User: How can an antibody grip a surface where charged side chains are interspersed with greasy ones? My target is the FMN-dependent NADH-azoreductase from Paenibacillaceae, and my binder is an Fv.

Target: MKVMVLSGSSRPNSNTRGLAKEVCAHLEQQKVDVLFFDVGINELPIYKGGEDMEHPEVKRLQRYAEEADAFFVCTPEYHSGMSGALKNALDFLHGDHFRGKPVMIAAVGGGGKGGINALNNLRTVLRGVYALVLSDQYVTDMSCYNDRCELVHDDSRTRLKEMVCELLRVTKALKQS

Starting Fv: VH: QVQLVQSGAEVKKPGSSVKVSCKASGGSINQFAVSWVRQAPGQGLEWMGWILPVFDKTNYAQKFQGRVIITADESSNTAYMELNSLKSEDTAVYYCAKVYSEGYRLLGYFGSSRMDIWGQGTMVTVSS VL: DIVLTQTPLSLPVSLGDQASISCRSSQSLLRDKGSNYLHWYLQKPGQSPKLLIYKASLQYSGVPDRFSGSGSGTDFTLKISRVEAEDLGVYFCSQDLNPESPTFGAGTKLELK

Co-folded model of the target and the binder:
Amino acid sequence: MKVMVLSGSSRPNSNTRGLAKEVCAHLEQQKVDVLFFDVGINELPIYKGGEDMEHPEVKRLQRYAEEADAFFVCTPEYHSGMSGALKNALDFLHGDHFRGKPVMIAAVGGGGKGGINALNNLRTVLRGVYALVLSDQYVTDMSCYNDRCELVHDDSRTRLKEMVCELLRVTKALKQS
Amino acid sequence: QVQLVQSGAEVKKPGSSVKVSCKASGGSINQFAVSWVRQAPGQGLEWMGWILPVFDKTNYAQKFQGRVIITADESSNTAYMELNSLKSEDTAVYYCAKVYSEGYRLLGYFGSSRMDIWGQGTMVTVSS
Amino acid sequence: DIVLTQTPLSLPVSLGDQASISCRSSQSLLRDKGSNYLHWYLQKPGQSPKLLIYKASLQYSGVPDRFSGSGSGTDFTLKISRVEAEDLGVYFCSQDLNPESPTFGAGTKLELK
Repeated sequence: MKVMVLSGSSRPNSNTRGLAKEVCAHLEQQKVDVLFFDVGINELPIYKGGEDMEHPEVKRLQRYAEEADAFFVCTPEYHSGMSGALKNALDFLHGDHFRGKPVMIAAVGGGGKGGINALNNLRTVLRGVYALVLSDQYVTDMSCYNDRCELVHDDSRTRLKEMVCELLRVTKALKQS
Repeated sequence: QVQLVQSGAEVKKPGSSVKVSCKASGGSINQFAVSWVRQAPGQGLEWMGWILPVFDKTNYAQKFQGRVIITADESSNTAYMELNSLKSEDTAVYYCAKVYSEGYRLLGYFGSSRMDIWGQGTMVTVSS
Repeated sequence: DIVLTQTPLSLPVSLGDQASISCRSSQSLLRDKGSNYLHWYLQKPGQSPKLLIYKASLQYSGVPDRFSGSGSGTDFTLKISRVEAEDLGVYFCSQDLNPESPTFGAGTKLELK
């Protein structure tokens, strides 16, 4: 079983990467093959309708999405939406990458109810590429992370573990049918 | 394309330590694992360990456990290998190399430790 | 540790010859789905090693077609169909069946007669 984990922040120091790394740690504990793609490390060109399909990072992104059985997508909330860098990565993907595959989503917000709008925006985009976006989701805020952008909030770490377990349960059930 | 440039040759006394640097250009050190391999004069290749910087994960060959420390500094895009308690048998050329991660693992974590881009090598001579 | 035994240790050739180098593993390097975790490097005099062949038979980018790899399980071969001067040096096989404990063969020196 292969799960693609997308980290959707292009910032050099990112709580979104910290969120994605926590998800990766839980997947590894379950002995799942992790395909980690981070838009701040794996820099993509701006999508221009297919001109850049030979770009090494575009090839990596598409290969990971093709081979993944499931996805866990992490985004910051920028201006009530997902990051532009994440949206750009998704613009290089299409329905054949996502169709019939479960997707779990989580966000880093600024506090209060910050992050929910990014997740609603992301659900709209993922529906557009036929992803099976699961009903569970989670929002962390800046207080959940230490100064090295590591997720240290115990309740959040427990919740993400539960979400990973649910993603794997659904993925296994779909592969058996 | 990624390039790896290593620090210059060093002459060391037995019992001392050496720290070799490996600076990446043409790509972020967070995009791959960095492996360290040495070659004694006239001899073959010996793997020492690797680091996966984005996850701050290291793995060391059993022979070097307790003597080698591999680190990375993301801000300078540089990996380091420190070898302690030097002996004359540690006289060798030390290479850093990028793990070739074509396939399923972005970070070279699972399924591969083969190396495609090598630094130029750093000669470390240990003599009394 | 997985031991790789290379033969011969020295291979004298003339330019234009075919050359064949063997690597034998103490354990099978074949994983599920048919991949063999054996790789070939060339180290030219005074240079760093360079990757030639990975997963037994796949050519790395920019490697001339005269280099080919074959074999499966425990027995592997690197062939050079027509040796050129730039092919002289030491050839190492390597395995990474467990990527946390890779090993190398002792090397085969390809040299002029």

Expert: It has to cover nonpolar patches without stranding the charges beside them. This site spans helices, strands and loops, with hydrophobic L35, F36 and I41 among charged residues such as K2, D33, R60 and E67. The structures and binding changes described here are computational predictions, not observations. Binder residues carry VH or VL, numbered sequentially along each chain.

User: Where does the starting design touch?

Expert: VH N30 and Q31 in CDR-H1 rest on target I41. In CDR-H2, VH V54 also meets I41, while VH F55 lies against target K21, C24 and F36. In CDR-H3, VH R105 forms a salt bridge with target D33, which VH F110 also touches. VL K33 sits near the like-charged target K2.

User: What happens with VH V54→F and VH Y104→I together?

Expert: The pair is predicted to be severely damaging. VH V54 had a backbone hydrogen bond to target K21 besides its I41 contact, and VH Y104, in CDR-H3, grazed target V34, L35 and Y64. The variant has no reliable pose. Phenylalanine adds bulk and isoleucine removes a ring, but either could be responsible.

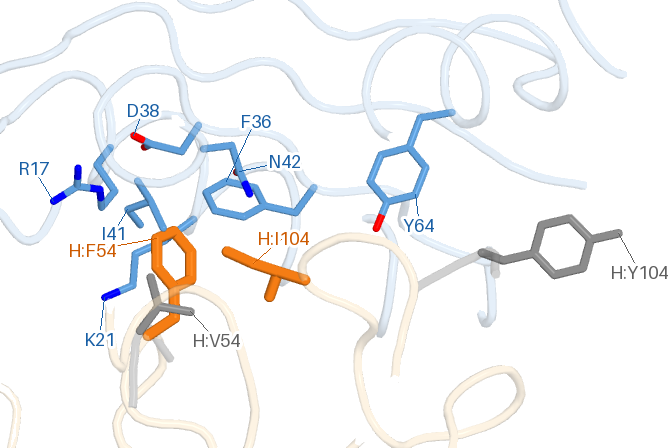
VH V54→F and Y104→I overlaid on the earlier pose near target K21, F36, I41 and Y64, with old side chains gray, new ones orange and target residues blue. Dashes in these pictures mark polar contacts in a single prediction; a bond that most other predictions lack is treated as absent in the text.

User: And VH F55→Y with VH Y104→F?

Expert: A large predicted loss. VH F55 lay on target K21, C24 and F36, and VH Y104 skimmed the target, but the variant cannot be placed with confidence. One ring gains a hydroxyl, possibly awkward on a largely nonpolar patch, while the other loses one. The trial cannot separate these effects.

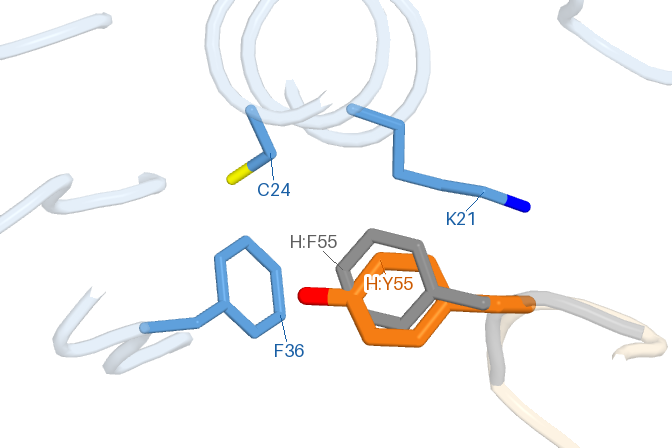
VH F55→Y overlaid on the earlier pose, with target K21, C24 and F36.

User: What about VH F110→L?

Expert: It is predicted to be damaging. The phenylalanine packed against target D33, and with leucine the pose becomes uncertain. Leucine is also hydrophobic, so the ring's size or flatness may matter, perhaps in supporting CDR-H3.

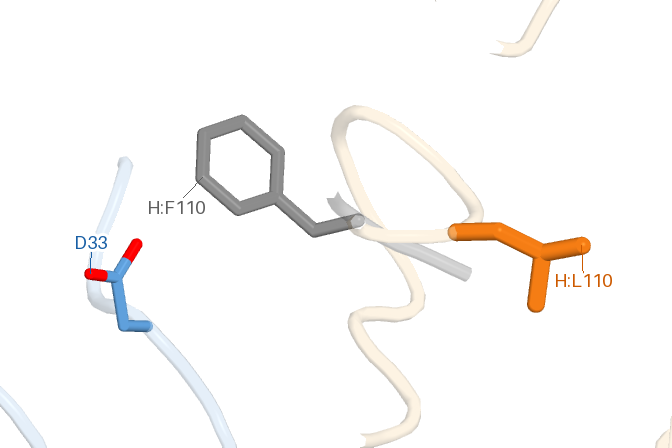
VH F110→L overlaid on the earlier pose, beside target D33.

User: How does VH N30→L fare?

Expert: This mutation is predicted to be advantageous, and it enters the running best. Both asparagine and leucine pack against target I41. The partner is unchanged, so the likely explanation is chemical: a hydrocarbon side chain suits isoleucine better than an amide, which gives up water without receiving a hydrogen bond from that side chain.

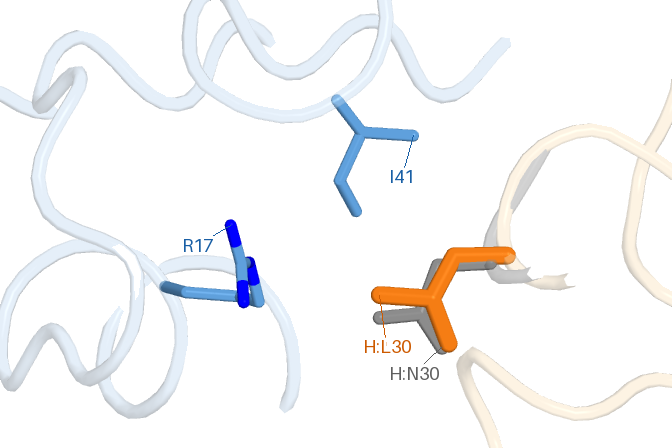
VH N30→L, with target R17 and I41.

User: From there, what about VH L30→V plus VH Y104→K?

Expert: Together they bring a large predicted loss, so VH L30 stays. The leucine covered target I41 and the tyrosine brushed target V34, L35 and Y64, whereas the variant has no dependable pose. Valine has less reach and lysine puts a charge in place of a ring, but their shares are unknown.

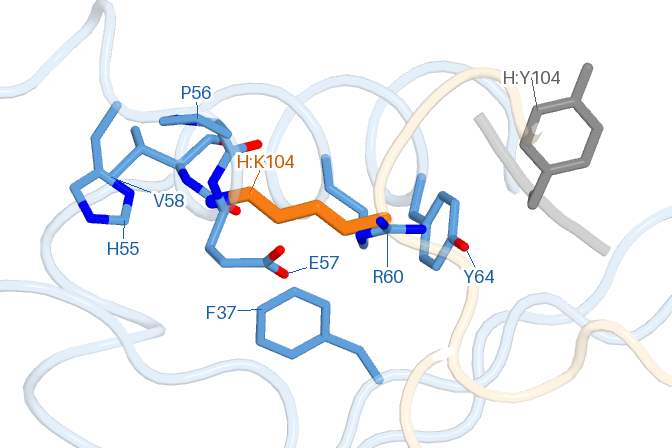
VH Y104→K overlaid on the earlier pose, with target residues including F37, R60 and Y64.

User: What does VH Y104→N do alone?

Expert: It is predicted to be highly damaging. Where tyrosine made only glancing contacts, asparagine packs on target R60 and makes backbone hydrogen bonds to R60 and Y64. VH V54 also reaches target F36, and VL K33 leaves the vicinity of target K2. These changes look favorable and do not explain the result. The tyrosine may help shape the loop, a role its light contacts would not reveal.

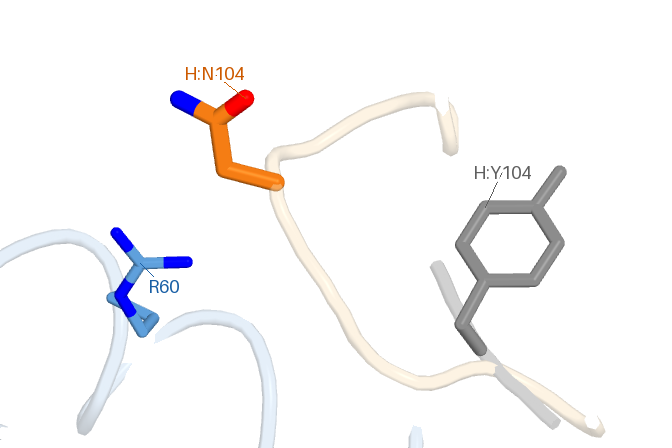
VH Y104→N near target R60, with the old binder overlaid on the new pose.

User: And VH Y104→N combined with VH L107→I?

Expert: A predicted loss against the running best. The asparagine trades tyrosine's light contacts for a backbone hydrogen bond to target Y64. VH L107, in CDR-H3, grazed target V34, while isoleucine has no lasting contact. The loss is milder than with asparagine alone, for no reason evident in the contacts.

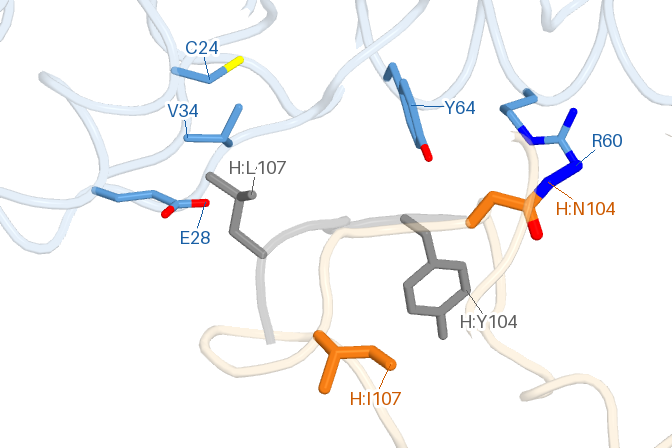
VH Y104→N and L107→I, with target C24, E28, V34, R60 and Y64.

User: What about VL N98→D in CDR-L3?

Expert: It is predicted to be tolerated, with no real change, and is not carried forward. Neither residue holds a contact with the target, so the added negative charge presumably has little to act on.

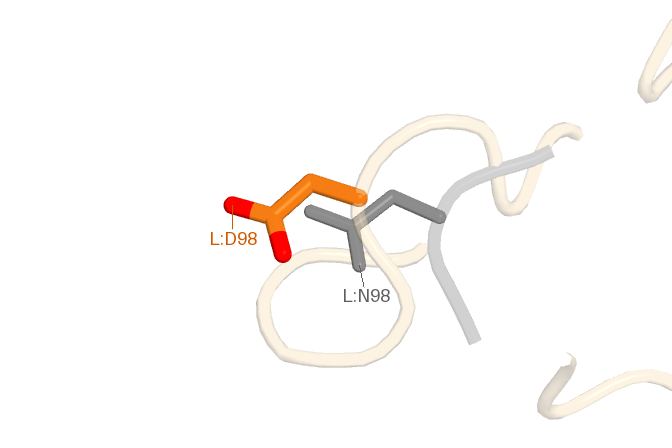
VL N98→D, with no target residue close enough to draw.

User: How about VH Y104→R?

Expert: The prediction is a large loss. Tyrosine's light touch on target V34, L35 and Y64 gives way to an uncertain pose. Arginine is large and has a flat end, but evidently does not substitute for the phenol ring. Repulsion from target R60 could contribute, though it cannot explain why neutral asparagine also fares badly.

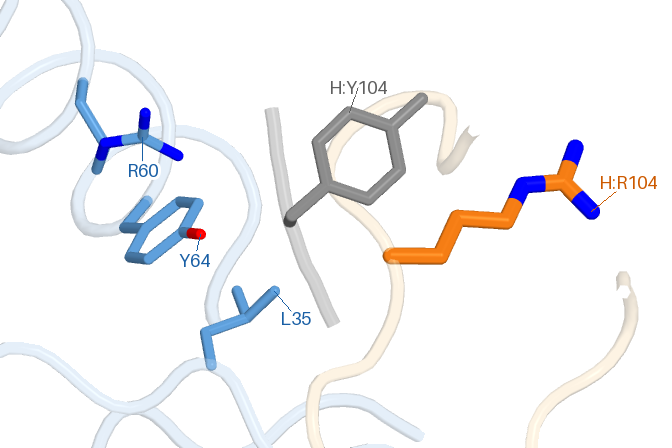
VH Y104→R, with target L35, R60 and Y64.

User: What comes of VH G103→Y with VL D96→T?

Expert: A predicted gain, and both mutations join the running best. The CDR-H3 glycine scarcely reached target R63 and Y64. Tyrosine packs against both and against E67, to which it also hydrogen bonds. VH S101 and E102 gain backbone hydrogen bonds to target R60, VH L106 meets target C24, and VL K33 moves away from target K2. VL 96, in CDR-L3, has no steady contact before or after. A ring filling space along the target helix is a plausible cause, but neither mutation is tested alone.

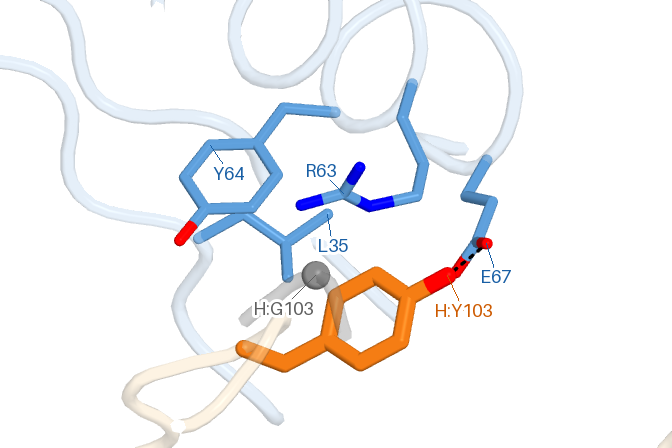
VH G103→Y, with target L35, R63, Y64 and E67.

User: And VH R105→M?

Expert: Methionine is predicted to be advantageous and is carried forward. In the running best, the arginine packed on target K2 and L35 and formed a salt bridge with E67, but its positive charge lay close to K2's. Methionine packs on target K2, D33 and L35. VH L106 gains a backbone-to-backbone hydrogen bond with target V34, VH Y103 reaches target L35, and VH V54 meets target F36. Removing repulsion and fitting closer to the strand apparently outweigh losing both the salt bridge and VH Y103's hydrogen bond to E67.

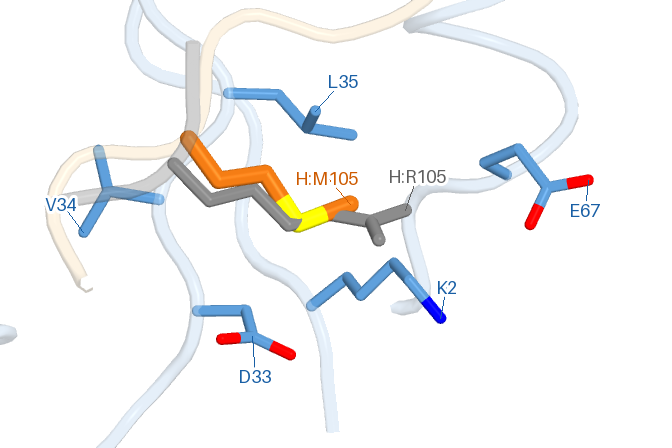
VH R105→M, with target K2, D33, V34, L35 and E67.

User: What does VH S28→T do in CDR-H1?

Expert: It is predicted to be neutral, so the running best keeps serine. Serine had no steady contact, while threonine, with its extra methyl, just reaches target I41. Meanwhile VH Q31 loses its hydrogen bond to the I41 backbone, and the two small changes may cancel.

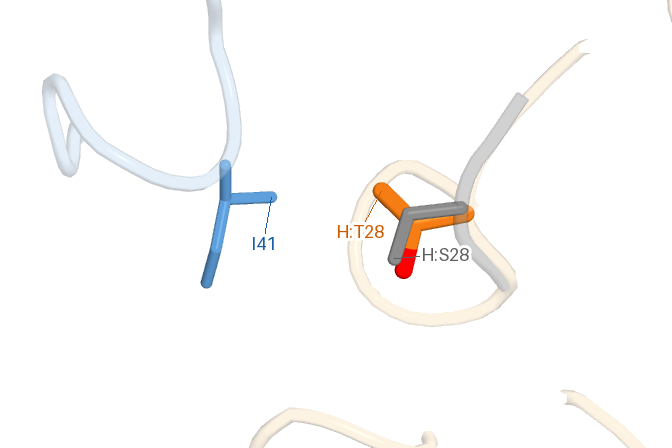
VH S28→T, beside target I41.

User: And VL Y37→L in CDR-L1?

Expert: Leucine is predicted to be tolerated, without a gain, and is not adopted. Neither side chain engages the target consistently, which probably explains why removing the ring matters so little.

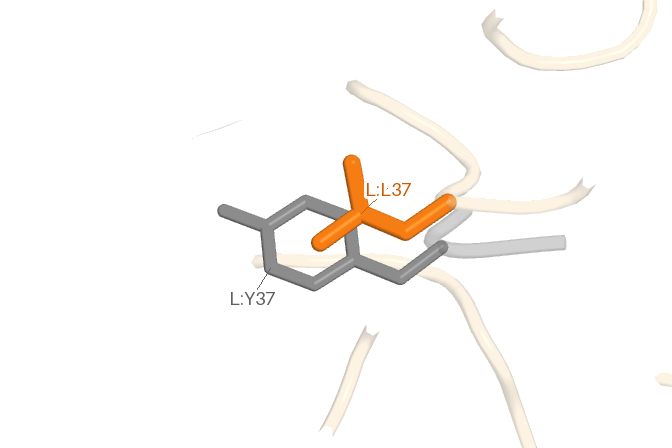
VL Y37→L, with no target residue near enough to show.

User: What about VH E102→I?

Expert: That is predicted to be strongly damaging. The CDR-H3 glutamate packed on target R63 and made backbone hydrogen bonds to R60 and R63. Isoleucine still touches R63, but its backbone bond goes to Y64. VH S101 loses its bond to target R60, and VH Y103 leaves target R63 and Y64, picking up K2 and a hydrogen bond to E67. VH Y104 reaches target F36. The loop seems to shift, perhaps because a branched, nonpolar residue suits this arginine-rich spot less than a flexible acid.

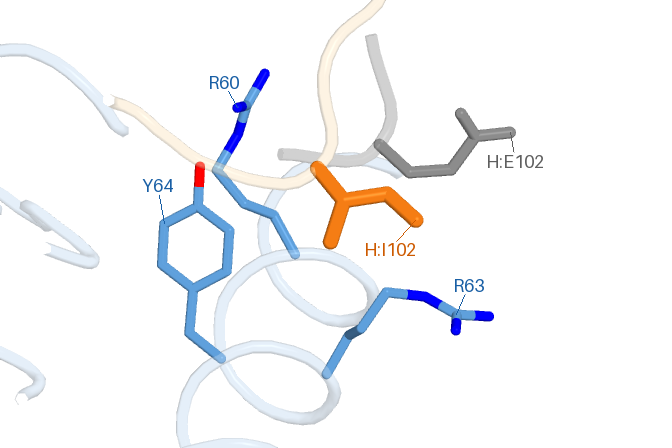
VH E102→I, with target R60, R63 and Y64.

User: How does VH Y104→M fare?

Expert: It gives a large predicted loss. In the running best, tyrosine packs on target R60 and makes a backbone hydrogen bond to Y64. Methionine keeps only the bond. VH M105 loses target K2, VH L106 its backbone bond to target V34, and VH L107 its contact with target D33. VH Y103 regains its bond to target E67, but VL K33 again approaches target K2. This supports the inference that tyrosine holds the loop in a useful shape.

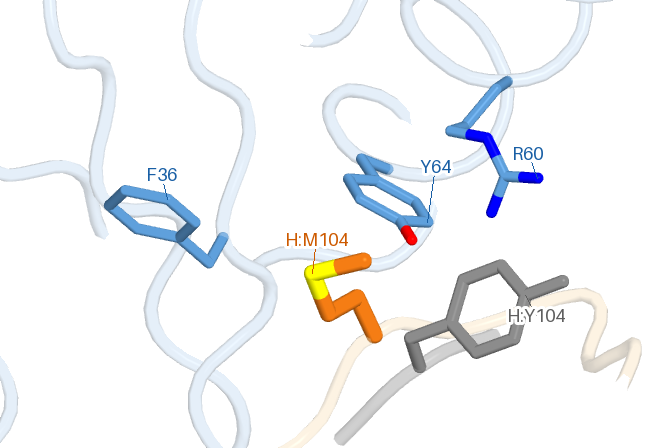
VH Y104→M, with target F36, R60 and Y64.

User: Which design comes out best overall?

Expert: The one carrying VH N30→L, G103→Y and R105→M with VL D96→T. It shows a large predicted gain over the start, and its interface is modelled with confidence.

Final Fv: VH: QVQLVQSGAEVKKPGSSVKVSCKASGGSILQFAVSWVRQAPGQGLEWMGWILPVFDKTNYAQKFQGRVIITADESSNTAYMELNSLKSEDTAVYYCAKVYSEYYMLLGYFGSSRMDIWGQGTMVTVSS VL: DIVLTQTPLSLPVSLGDQASISCRSSQSLLRDKGSNYLHWYLQKPGQSPKLLIYKASLQYSGVPDRFSGSGSGTDFTLKISRVEAEDLGVYFCSQTLNPESPTFGAGTKLELK

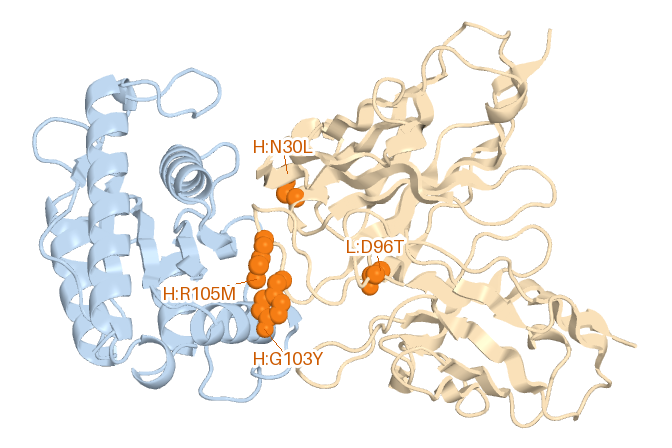
The final complex, with the target pale blue, the binder pale orange and side chains that differ from the start as orange spheres.

User: So what does this target want from a binder?

Expert: The predictions favor an interface carried by VH, especially CDR-H3. Along the target helix bearing R60, R63 and Y64, they favor backbone hydrogen bonds from VH 101, 102 and 104, glutamate at VH 102, and tyrosine at VH 104. Tyrosine also fits at VH 103, though its gain came alongside VL T96. Along the target strand, they favor uncharged methionine at VH 105, followed by VH L106, which pairs with the V34 backbone, and VH L107, which covers target K31 to D33.

Elsewhere, leucine at VH 30 suits target I41, whose backbone bonds to VH Q31. VH V54 and F55 cover target F36, although neither is tested alone. VH K57 and E74 add salt bridges to target E28 and R17, respectively.

The predictions disfavor a positive charge at VH 105 beside target K2, isoleucine at VH 102 and leucine in place of VH F110. Above all, they argue against replacing VH Y104: every variant lacking it is a predicted loss, even though it hardly touches the target at the start.